# Editing an antibody against a RelE/ParE family toxin

The target was a type II toxin-antitoxin system RelE/ParE family toxin from Verrucomicrobiota.

Target sequence: MREIVFYESDLGNKPVEEFLDNLDPAPRAKVVRTLELLRAQHIVPSKFWQKLSGTNLWELRVEYAGNIYRLLAATAKGNRVILVHGFQKKSQKTPRQDMEIAEQRQKGYLQTHGYL

Starting antibody Fv, numbered sequentially along each chain: VH: EVQLVESGGGLIQPGGSLRLSCAASGLDLRKANMHWVRQAPGKGLEWVSVLANKDNTNYADSVKGRFTISRNNSKNTLYLQMNSLRAEDTAIYYCARQRFTGWDSWGQGTLVTVSS VL: DIQMTQSPSSVSASVGDRVTITCRASQGIDLELAWYQQKPGKAPQLLIYAASRLQSGVPPRFSGSGSGTDFTLTITSLQPEDFASYYCQQLYGYYSVTFGGGTKVEIK

In silico complex, binder last:
């Protein structure tokens, strides 16, 4: 199954954990349950887990009460899924600023771990 | 590194007032969900109060109306103002930071004894 | 409020024993449950979060399971340092956080 890893910066910042900590309990519970689905199930429906076209990133999408909660992830050796960015937007498209943040963190992770 | 240090405990008579402090380092209290938890001698953990982001607060029924949680942003310090103290308020009081992954940052505790 | 019913309240056990502690939530909390170990005179220490995820540095003899309302902490081979009190905590509502009543694990 997949190993879910939360990105941590060189300074110890944990941005996805902080994003989840700031969610209201009900949407957070749904995001946490969806992360467990991603971890445990070999096949995850594309409505929850999609590769973003033109990038090396994946997106976990969780809808709750008219809001879309998104976790951007990099994949790595050993079935690792590295959660690099979390945000909430009502737009169906992933904003460019959020993708740039995720790509910068993906690059930093790969440089530190050297496996890809 | 997150560090939380409680102070202000002591012996007080019933009906008295006391203010506890929790000095924080390694985190910004403006962005944190902070809790007070107490433990009476020989008893279990009892949640007391939360100061969440956007200054939302809540209290256990046993202290509601008597206790007030607050913070001072310039000192990065959390407070618990305890009024109309009763013998059953006797406990070690801990401050802790909420994470969705559990509370991995606790202070050492400060003892409050309410006795004639 | 979400009430957490923890059992047993105490257990006497020997080194090497298997110990099982349970918590039941009064309503569904999905995976929003943590387990803590507390030694006398010390603050609680996080063992397990999200019902089953070991905190960094926690020995693999500790395991957690469950979802929804019913949760279990298991210690598969008790060590001398494991004689302590254990608490479950629901994390579903940050303004209605509650703990189980605790379980004291004592040497037999």
């Amino acid at each position: 199954m997949r190993e879910i890893v939360f990105y941590e910066s060189d300074l110890g910042n944990k941005p996805v954990e902080e994003f989840l900590d700031n969610l209201d309990p009900a949407p957070r519970a749904k995001v946490v349950r969806t992360l467990e689905l991603l971890r445990a199930q070999h096949i995850v429906p594309s409505k929850f887990w999609q590769k973003l076209s033109g990038t090396n990133l994946w997106e976990l999408r969780v809808e709750y009460a008219g809001n879309i909660y998104r976790l951007l992830a990099a994949t790595a050796k050993g079935n690792r899924v590295i959660l690099v960015h979390g945000f909430q937007k009502k737009s169906q498209k992933t904003p460019r600023q959020d993708m740039e943040i995720a790509e910068q963190r993906q690059k930093g992770y790969l440089q530190t771990h050297g496996y890809l | 590194e997150v560090q939380l240090v409680e102070s202000g405990g002591g012996l007080i008579q019933p009906g008295g007032s006391l203010r506890l402090s929790c000095a924080a380092s390694g985190l910004d209290l403006r962005k944190a969900n902070m809790h007070w938890v107490r433990q009476a001698p020989g008893k279990g953990l009892e949640w007391v109060s939360v100061l969440a982001n956007k200054d939302n607060t809540n209290y256990a029924d046993s202290v509601k109306g008597r206790f007030t949680i607050s913070r001072n942003n310039s000192k990065n310090t959390l407070y618990l103002q305890m009024n109309s103290l009763r013998a059953e308020d006797t406990a070690i009081y801990y401050c802790a930071r909420q994470r969705f992954t559990g509370w991995d940052s606790w202070g050492q505790g400060t003892l409050v004894t309410v006795s004639s | 409020d979400i009430q957490m019913t923890q059992s047993p309240s105490s257990v006497s056990a020997s080194v090497g024993d298997r110990v099982t502690i349970t918590c039941r939530a009064s309503q569904g909390i999905d995976l929003e449950l943590a387990w803590y170990q507390q030694k006398p005179g010390k603050a609680p220490q996080l063992l397990i979060y999200a019902a089953s995820r070991l905190q960094s540095g926690v020995p693999p003899r500790f395991s957690g399971s469950g979802s929804g309302t019913d949760f279990t902490l298991t210690i598969t081979s008790l060590q001398p340092e494991d004689f302590a009190s254990y608490y479950c905590q629901q994390l579903y509502g940050y303004y209605s956080v509650t703990f189980g009543g605790g379980t004291k694990v004592e040497i037999k």

All structures and binding effects described here were computed, not measured.

## Mutant 1

Heavy-chain Asn53 to Phe was paired with heavy-chain Arg99 to Lys. Asn53 had hydrogen-bonded to target Asn22, while Arg99 had formed salt bridges with target Glu17 and Asp21. Predicted binding deteriorated versus the starting design, which remained the current lead.

No reliable pose emerged. Phenylalanine cannot make asparagine's side-chain hydrogen bond, and lysine may bridge two carboxylates less readily than arginine's broad guanidinium group.

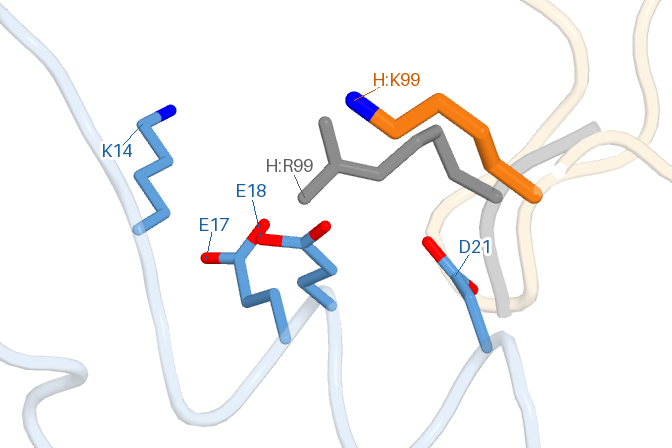
Heavy-chain Arg99 to Lys is shown near target Glu17 and Asp21, with the old side chain gray, the new one orange and target residues blue. Throughout, dashed lines are the polar contacts of just the one model drawn; only those that persist from model to model count as bonds in the text.

## Mutant 2

Heavy-chain Arg99 to Lys returned alongside light-chain Asp30 to Ala. Asp30 had rested against target Ala29 and formed a salt bridge with target Arg33. With these edits, the antibody was expected to bind worse than the current lead.

Its placement was uncertain. Alanine cannot pair with Arg33, but the lysine could also have been responsible.

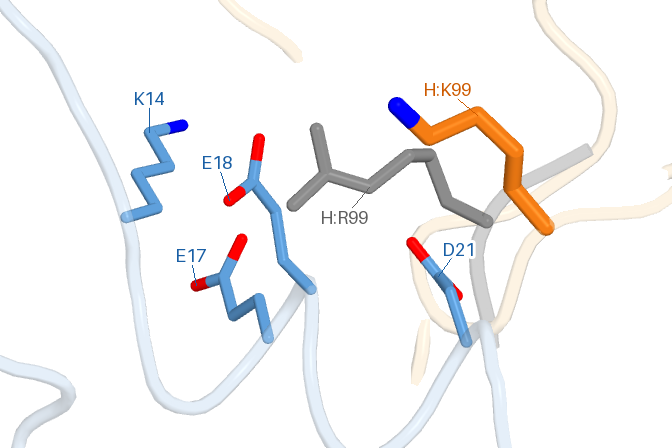
Heavy-chain Arg99 to Lys is shown with target Lys14, Glu17, Glu18 and Asp21.

## Mutant 3

The edits were heavy-chain Gln98 to Leu and light-chain Tyr94 to Met. Gln98 had grazed target Asp21 and Arg28, and Tyr94 had lain against target Pro25. Relative to the current lead, the pair weakened the predicted interaction.

The new contacts could not be established. A nonpolar leucine may have been poorly suited to its charged neighbours.

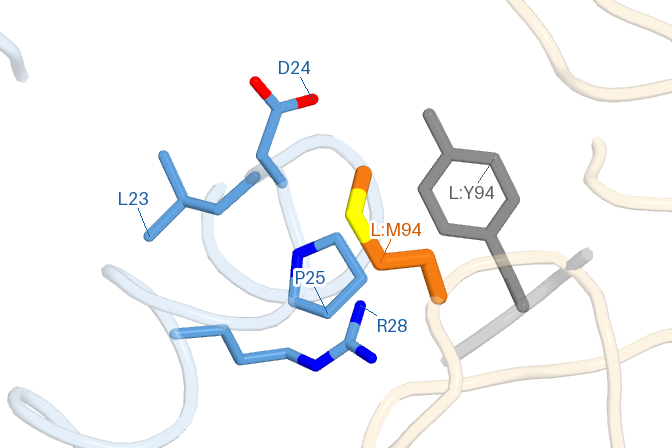
Light-chain Tyr94 to Met is overlaid on the earlier pose near target Pro25.

## Mutant 4

This mutant combined heavy-chain Arg99 to Gly with light-chain Leu31 to Ile and Tyr94 to Asp. On the target, Arg99 had engaged Glu17 and Asp21, Leu31 had touched Glu36, and Tyr94 had touched Pro25. As modelled, the combination appeared to impair binding compared with the current lead.

There was no dependable pose. Losing both arginine's charge and tyrosine's packing surface was a plausible cause.

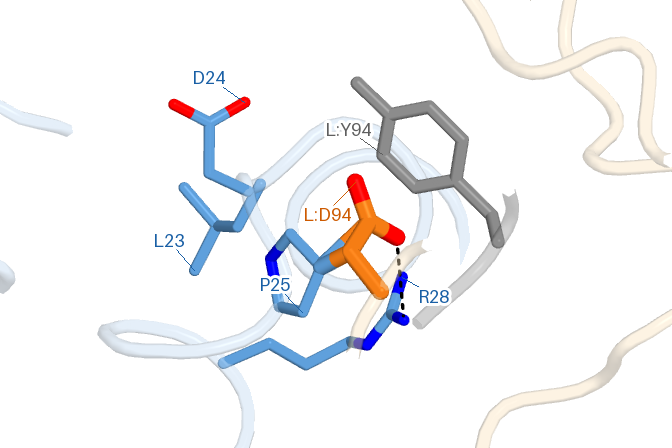
Light-chain Tyr94 to Asp appears beside target Asp24, Pro25 and Arg28.

## Mutant 5

Heavy-chain Arg99 to Pro came with light-chain Asp30 to Ser and Glu32 to Arg. Each old residue had formed salt bridges to the target: Arg99 with Glu17 and Asp21, Asp30 with Arg33, and Glu32 with Arg28. Computed binding declined versus the current lead.

The complex could not be placed confidently. The edits removed complementary charges, and proline may also have distorted its loop.

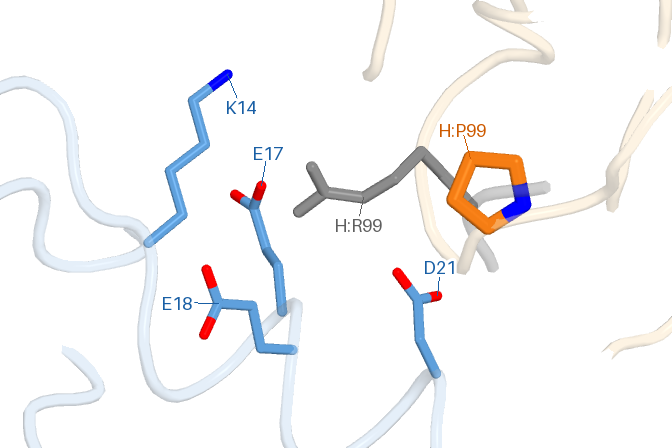
Heavy-chain Arg99 to Pro appears near target Glu17 and Asp21.

## Mutant 6

Heavy-chain Phe100 to Trp accompanied light-chain Tyr94 to Trp. Phe100, in CDR-H3, had nestled against target Phe6, Glu17 and Leu20, with a backbone hydrogen bond to Asp21. Tyr94 had contacted target Pro25. With both edits, the antibody was predicted to bind better and became the current lead.

Trp100 kept the old contacts, added packing against target Asp21 and Val32, and hydrogen-bonded to Glu17. Trp94 touched target Asp24 and Pro25. Tryptophan's larger ring and NH donor probably suited the mixed hydrophobic and acidic patch around Trp100, although neither edit was tested alone.

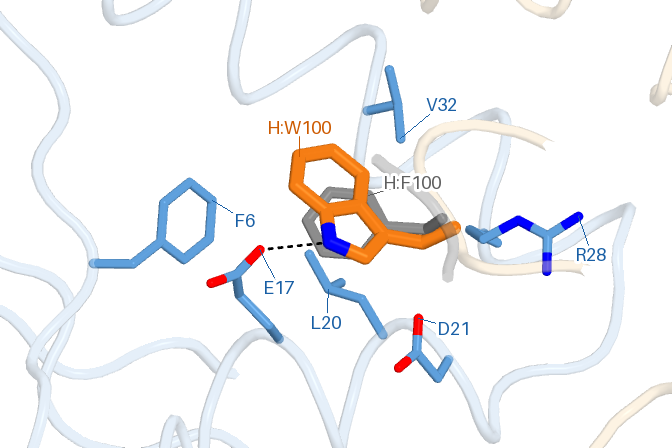
Heavy-chain Phe100 to Trp is shown among target Phe6, Glu17, Leu20, Asp21 and Val32.

## Mutant 7

The edits were heavy-chain Arg99 to Tyr and light-chain Leu31 to His. Arg99 now paired only with target Asp21, while Leu31 still touched target Glu36. Relative to the current lead, the predicted interaction became much weaker.

No trustworthy pose resulted. Neutral tyrosine could not preserve the salt bridge, which may have contributed.

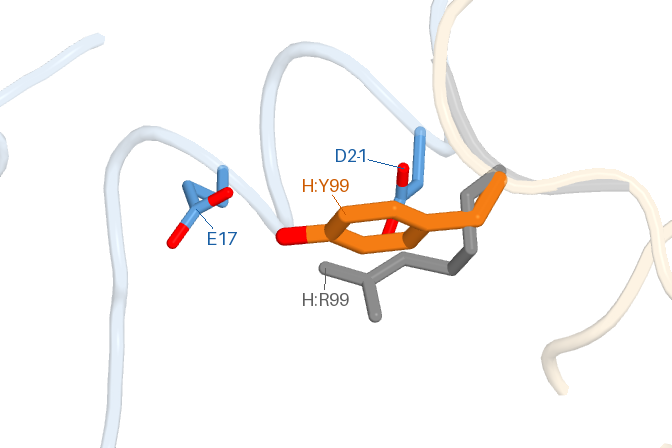
Heavy-chain Arg99 to Tyr is overlaid on the earlier pose near target Glu17 and Asp21.

## Mutant 8

Light-chain Gly93 to Tyr changed a CDR-L3 residue that had only brushed target Pro25. In the model, this single edit appeared to impair binding severely against the current lead.

The pose was uncertain. The ring may have lacked room, or the loop may have needed a shape that a bulky residue disfavored.

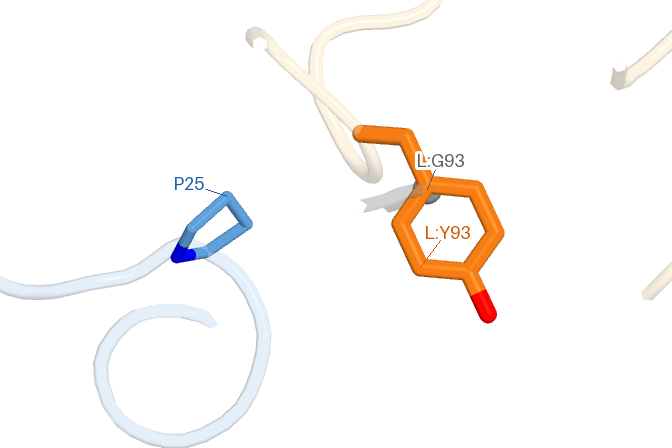
Light-chain Gly93 to Tyr appears beside target Pro25.

## Mutant 9

Light-chain Glu32 to Met replaced a CDR-L1 residue that had formed a salt bridge with target Arg28 and touched Ala29. Predicted binding improved greatly over the current lead, and the edit was carried forward.

Met32 gave up the salt bridge and packed against target Ala29 and Val32. Its flexible, nonpolar side chain likely suited these hydrophobic helix residues better than a carboxylate, which is costly to shield from water.

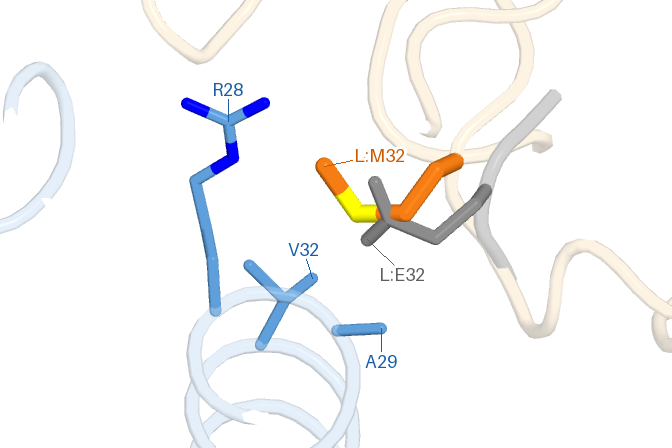
Light-chain Glu32 to Met is shown against target Arg28, Ala29 and Val32.

## Mutant 10

Light-chain Arg53 to Phe was combined with light-chain Leu91 to Phe. Arg53 had lain against target Arg39 despite their like charges, and Leu91 had grazed target Arg28. With these edits, the antibody was expected to bind far worse than the current lead.

Phe53 contacted target Ile4, Glu36 and Arg39, while Phe91 found no consistent partner. Light-chain Leu31 also reached target Val32, and light-chain Ser52 hydrogen-bonded to target Glu36. These added contacts did not explain the loss.

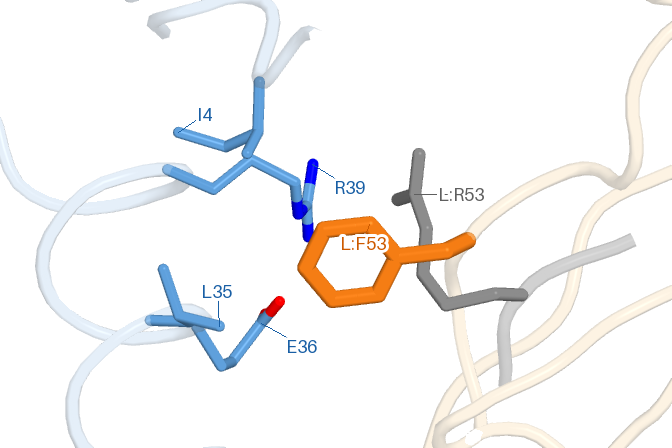
Light-chain Arg53 to Phe appears with target Ile4, Glu36 and Arg39.

## Mutant 11

The light-chain edits were Asp30 to Trp and Leu91 to His. Asp30 had contacted target Ala29 and Arg33, while Leu91 had skimmed target Arg28. Relative to the current lead, they made the computed interaction far weaker.

The antibody adopted a different pose, with Trp30 against target Val32, Leu35, Glu36 and Arg39 and His91 making no lasting contact. The new packing apparently did not compensate for losing the Arg33 salt bridge and the earlier arrangement.

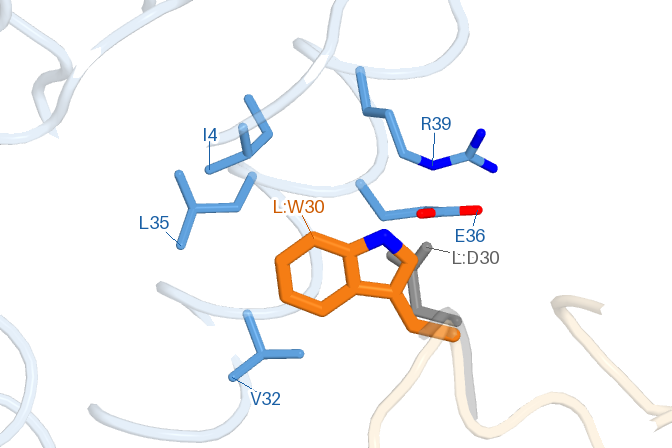
Light-chain Asp30 to Trp is shown near target Val32, Leu35, Glu36 and Arg39, with the old binder overlaid on the new pose.

## Mutant 12

The heavy-chain edits were Arg99 to Ser and Trp100 to Tyr. Arg99 had paired with target Asp21, and Trp100 had covered the patch around target Leu20. The modelled pair appeared to impair binding greatly compared with the current lead.

Ser99 hydrogen-bonded to target Glu17, and Tyr100 retained most of the packing but lost tryptophan's hydrogen bonds. Neither held target Asp21, a likely cost. Heavy-chain Arg97 also approached target Lys14, possibly adding repulsion.

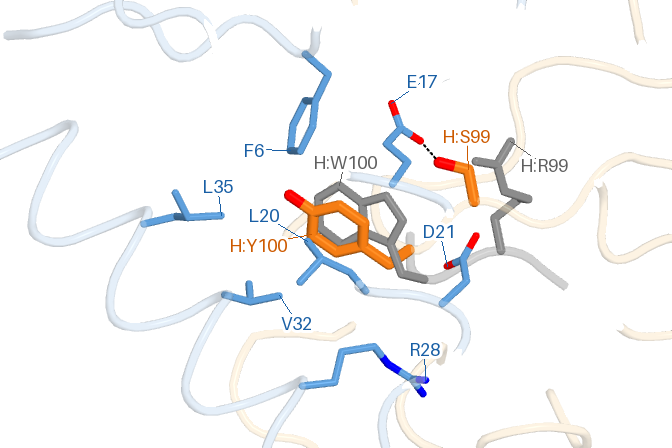
Heavy-chain Trp100 to Tyr and Arg99 to Ser appear near target Phe6, Glu17, Leu20 and Asp21.

## Mutant 13

Light-chain Leu31 to Phe and Gly93 to Thr replaced residues that had touched target Glu36 and, faintly, Pro25, respectively. Predicted binding deteriorated sharply versus the current lead.

Phe31 lay against target Arg33 instead, and Thr93 had no stable contact. The ring may have fitted poorly, or branched threonine may have strained its loop.

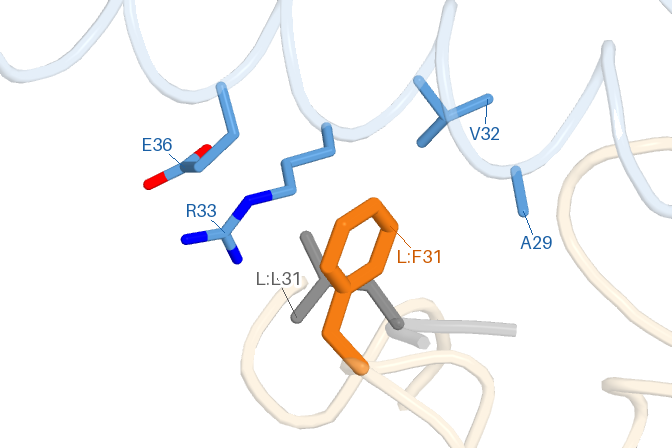
Light-chain Leu31 to Phe is shown near target Arg33 and Glu36.

## Mutant 14

Light-chain Asp30 to Arg came with light-chain Gly93 to Ile. Asp30 had paired with target Arg33, and Gly93 had brushed target Pro25. So edited, the antibody was predicted to bind much worse than the current lead.

No reliable placement was found. Charge reversal probably turned attraction to Arg33 into repulsion, while isoleucine may have crowded CDR-L3.

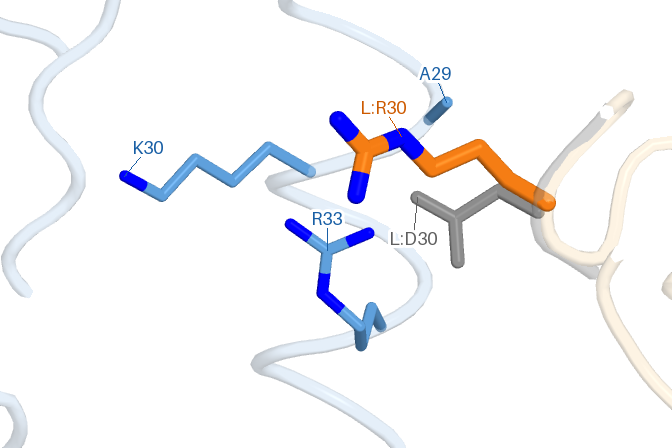
Light-chain Asp30 to Arg is overlaid on the earlier pose near target Lys30 and Arg33.

## Mutant 15

Light-chain Asp30 to Arg recurred with light-chain Leu91 to Asp, replacing the partner of target Arg33 and a marginal neighbour of target Arg28. Relative to the current lead, the predicted interaction was far weaker.

The pose was again uncertain. Repulsion from Arg33 was plausible, though a charge replacing leucine could also have disturbed the antibody's own packing.

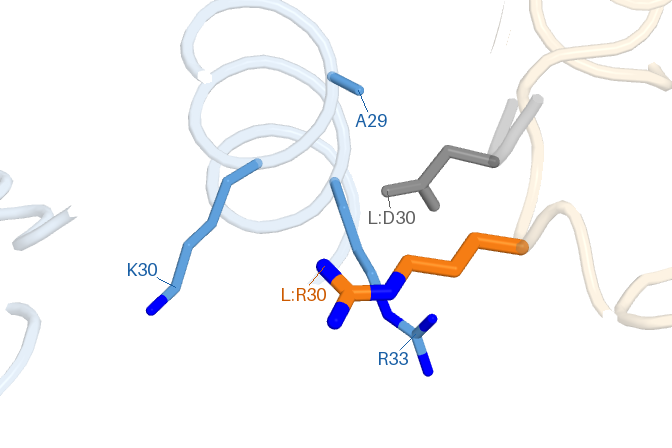
Light-chain Asp30 to Arg appears with target Ala29, Lys30 and Arg33.

## Mutant 16

The light-chain edits were Gly93 to Ser and Trp94 to Leu. Gly93 had grazed target Pro25, and Trp94 by now rested against target Arg28. As modelled, the pair appeared to leave binding about unchanged, and the current lead was retained.

Both new residues only brushed Pro25. This suggested that a small side chain was tolerated at position 93 and that the ring at 94 was dispensable.

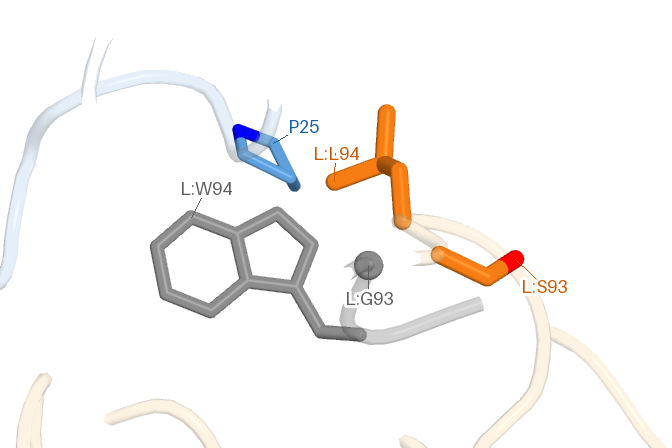
Light-chain Trp94 to Leu and Gly93 to Ser appear near target Pro25, with the old binder overlaid on the new pose.

## Mutant 17

Heavy-chain Asn33 to His joined light-chain Leu91 to Val and Trp94 to Met. Asn33 now scarcely reached target Asp21, while Leu91 grazed target Arg28 and Trp94 lay against it. Predicted binding improved over the current lead, and all three edits were kept.

His33 hydrogen-bonded to target Asn22 and the backbone of Asp21. Val91 and Met94 made only glancing contacts, while the backbone of light-chain Tyr92 gained a hydrogen bond to target Arg28. Histidine's longer reach may have helped, as may a resettled CDR-L3, but their contributions were not separated.

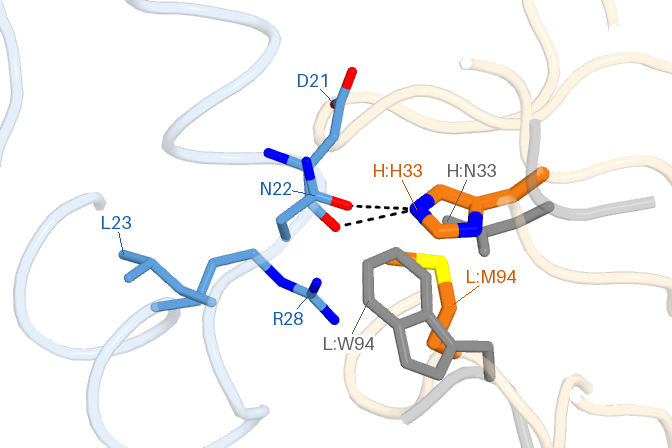
Light-chain Trp94 to Met and heavy-chain Asn33 to His appear with target Asp21, Asn22 and Arg28.

## The resulting design

Mutant 17 was the best overall, with a confidently modelled interface and far better predicted binding than the start. Its changed residues were heavy-chain His33 and Trp100 and light-chain Met32, Val91 and Met94.

Final sequence: VH: EVQLVESGGGLIQPGGSLRLSCAASGLDLRKAHMHWVRQAPGKGLEWVSVLANKDNTNYADSVKGRFTISRNNSKNTLYLQMNSLRAEDTAIYYCARQRWTGWDSWGQGTLVTVSS VL: DIQMTQSPSSVSASVGDRVTITCRASQGIDLMLAWYQQKPGKAPQLLIYAASRLQSGVPPRFSGSGSGTDFTLTITSLQPEDFASYYCQQVYGMYSVTFGGGTKVEIK

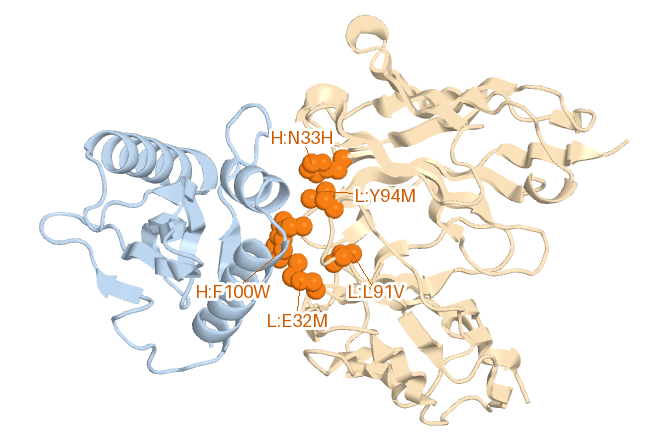
The whole final complex shows the target in pale blue, the binder in pale orange and side chains differing from the start as orange spheres.

## What this target wants from a binder

On the heavy chain, the predictions favored Trp100 against the hydrophobic and acidic patch around target Leu20, with Arg99 paired to target Asp21. Polar His33 and Asn53 supplied hydrogen bonds around target Asn22.

On the light chain, they favored acidic Asp30 opposite target Arg33, Leu31 beside target Glu36, and nonpolar Met32 against target Ala29 and Val32. Met32 was the only gain traced to a single edit. Position 93 did best when small, whereas 94 accepted several hydrophobic residues.

The predictions argued against bulk at light-chain 93. They also disfavored replacing heavy-chain Arg99 or light-chain Asp30, or putting rings or an acid at light-chain 91, although those changes always came with other edits.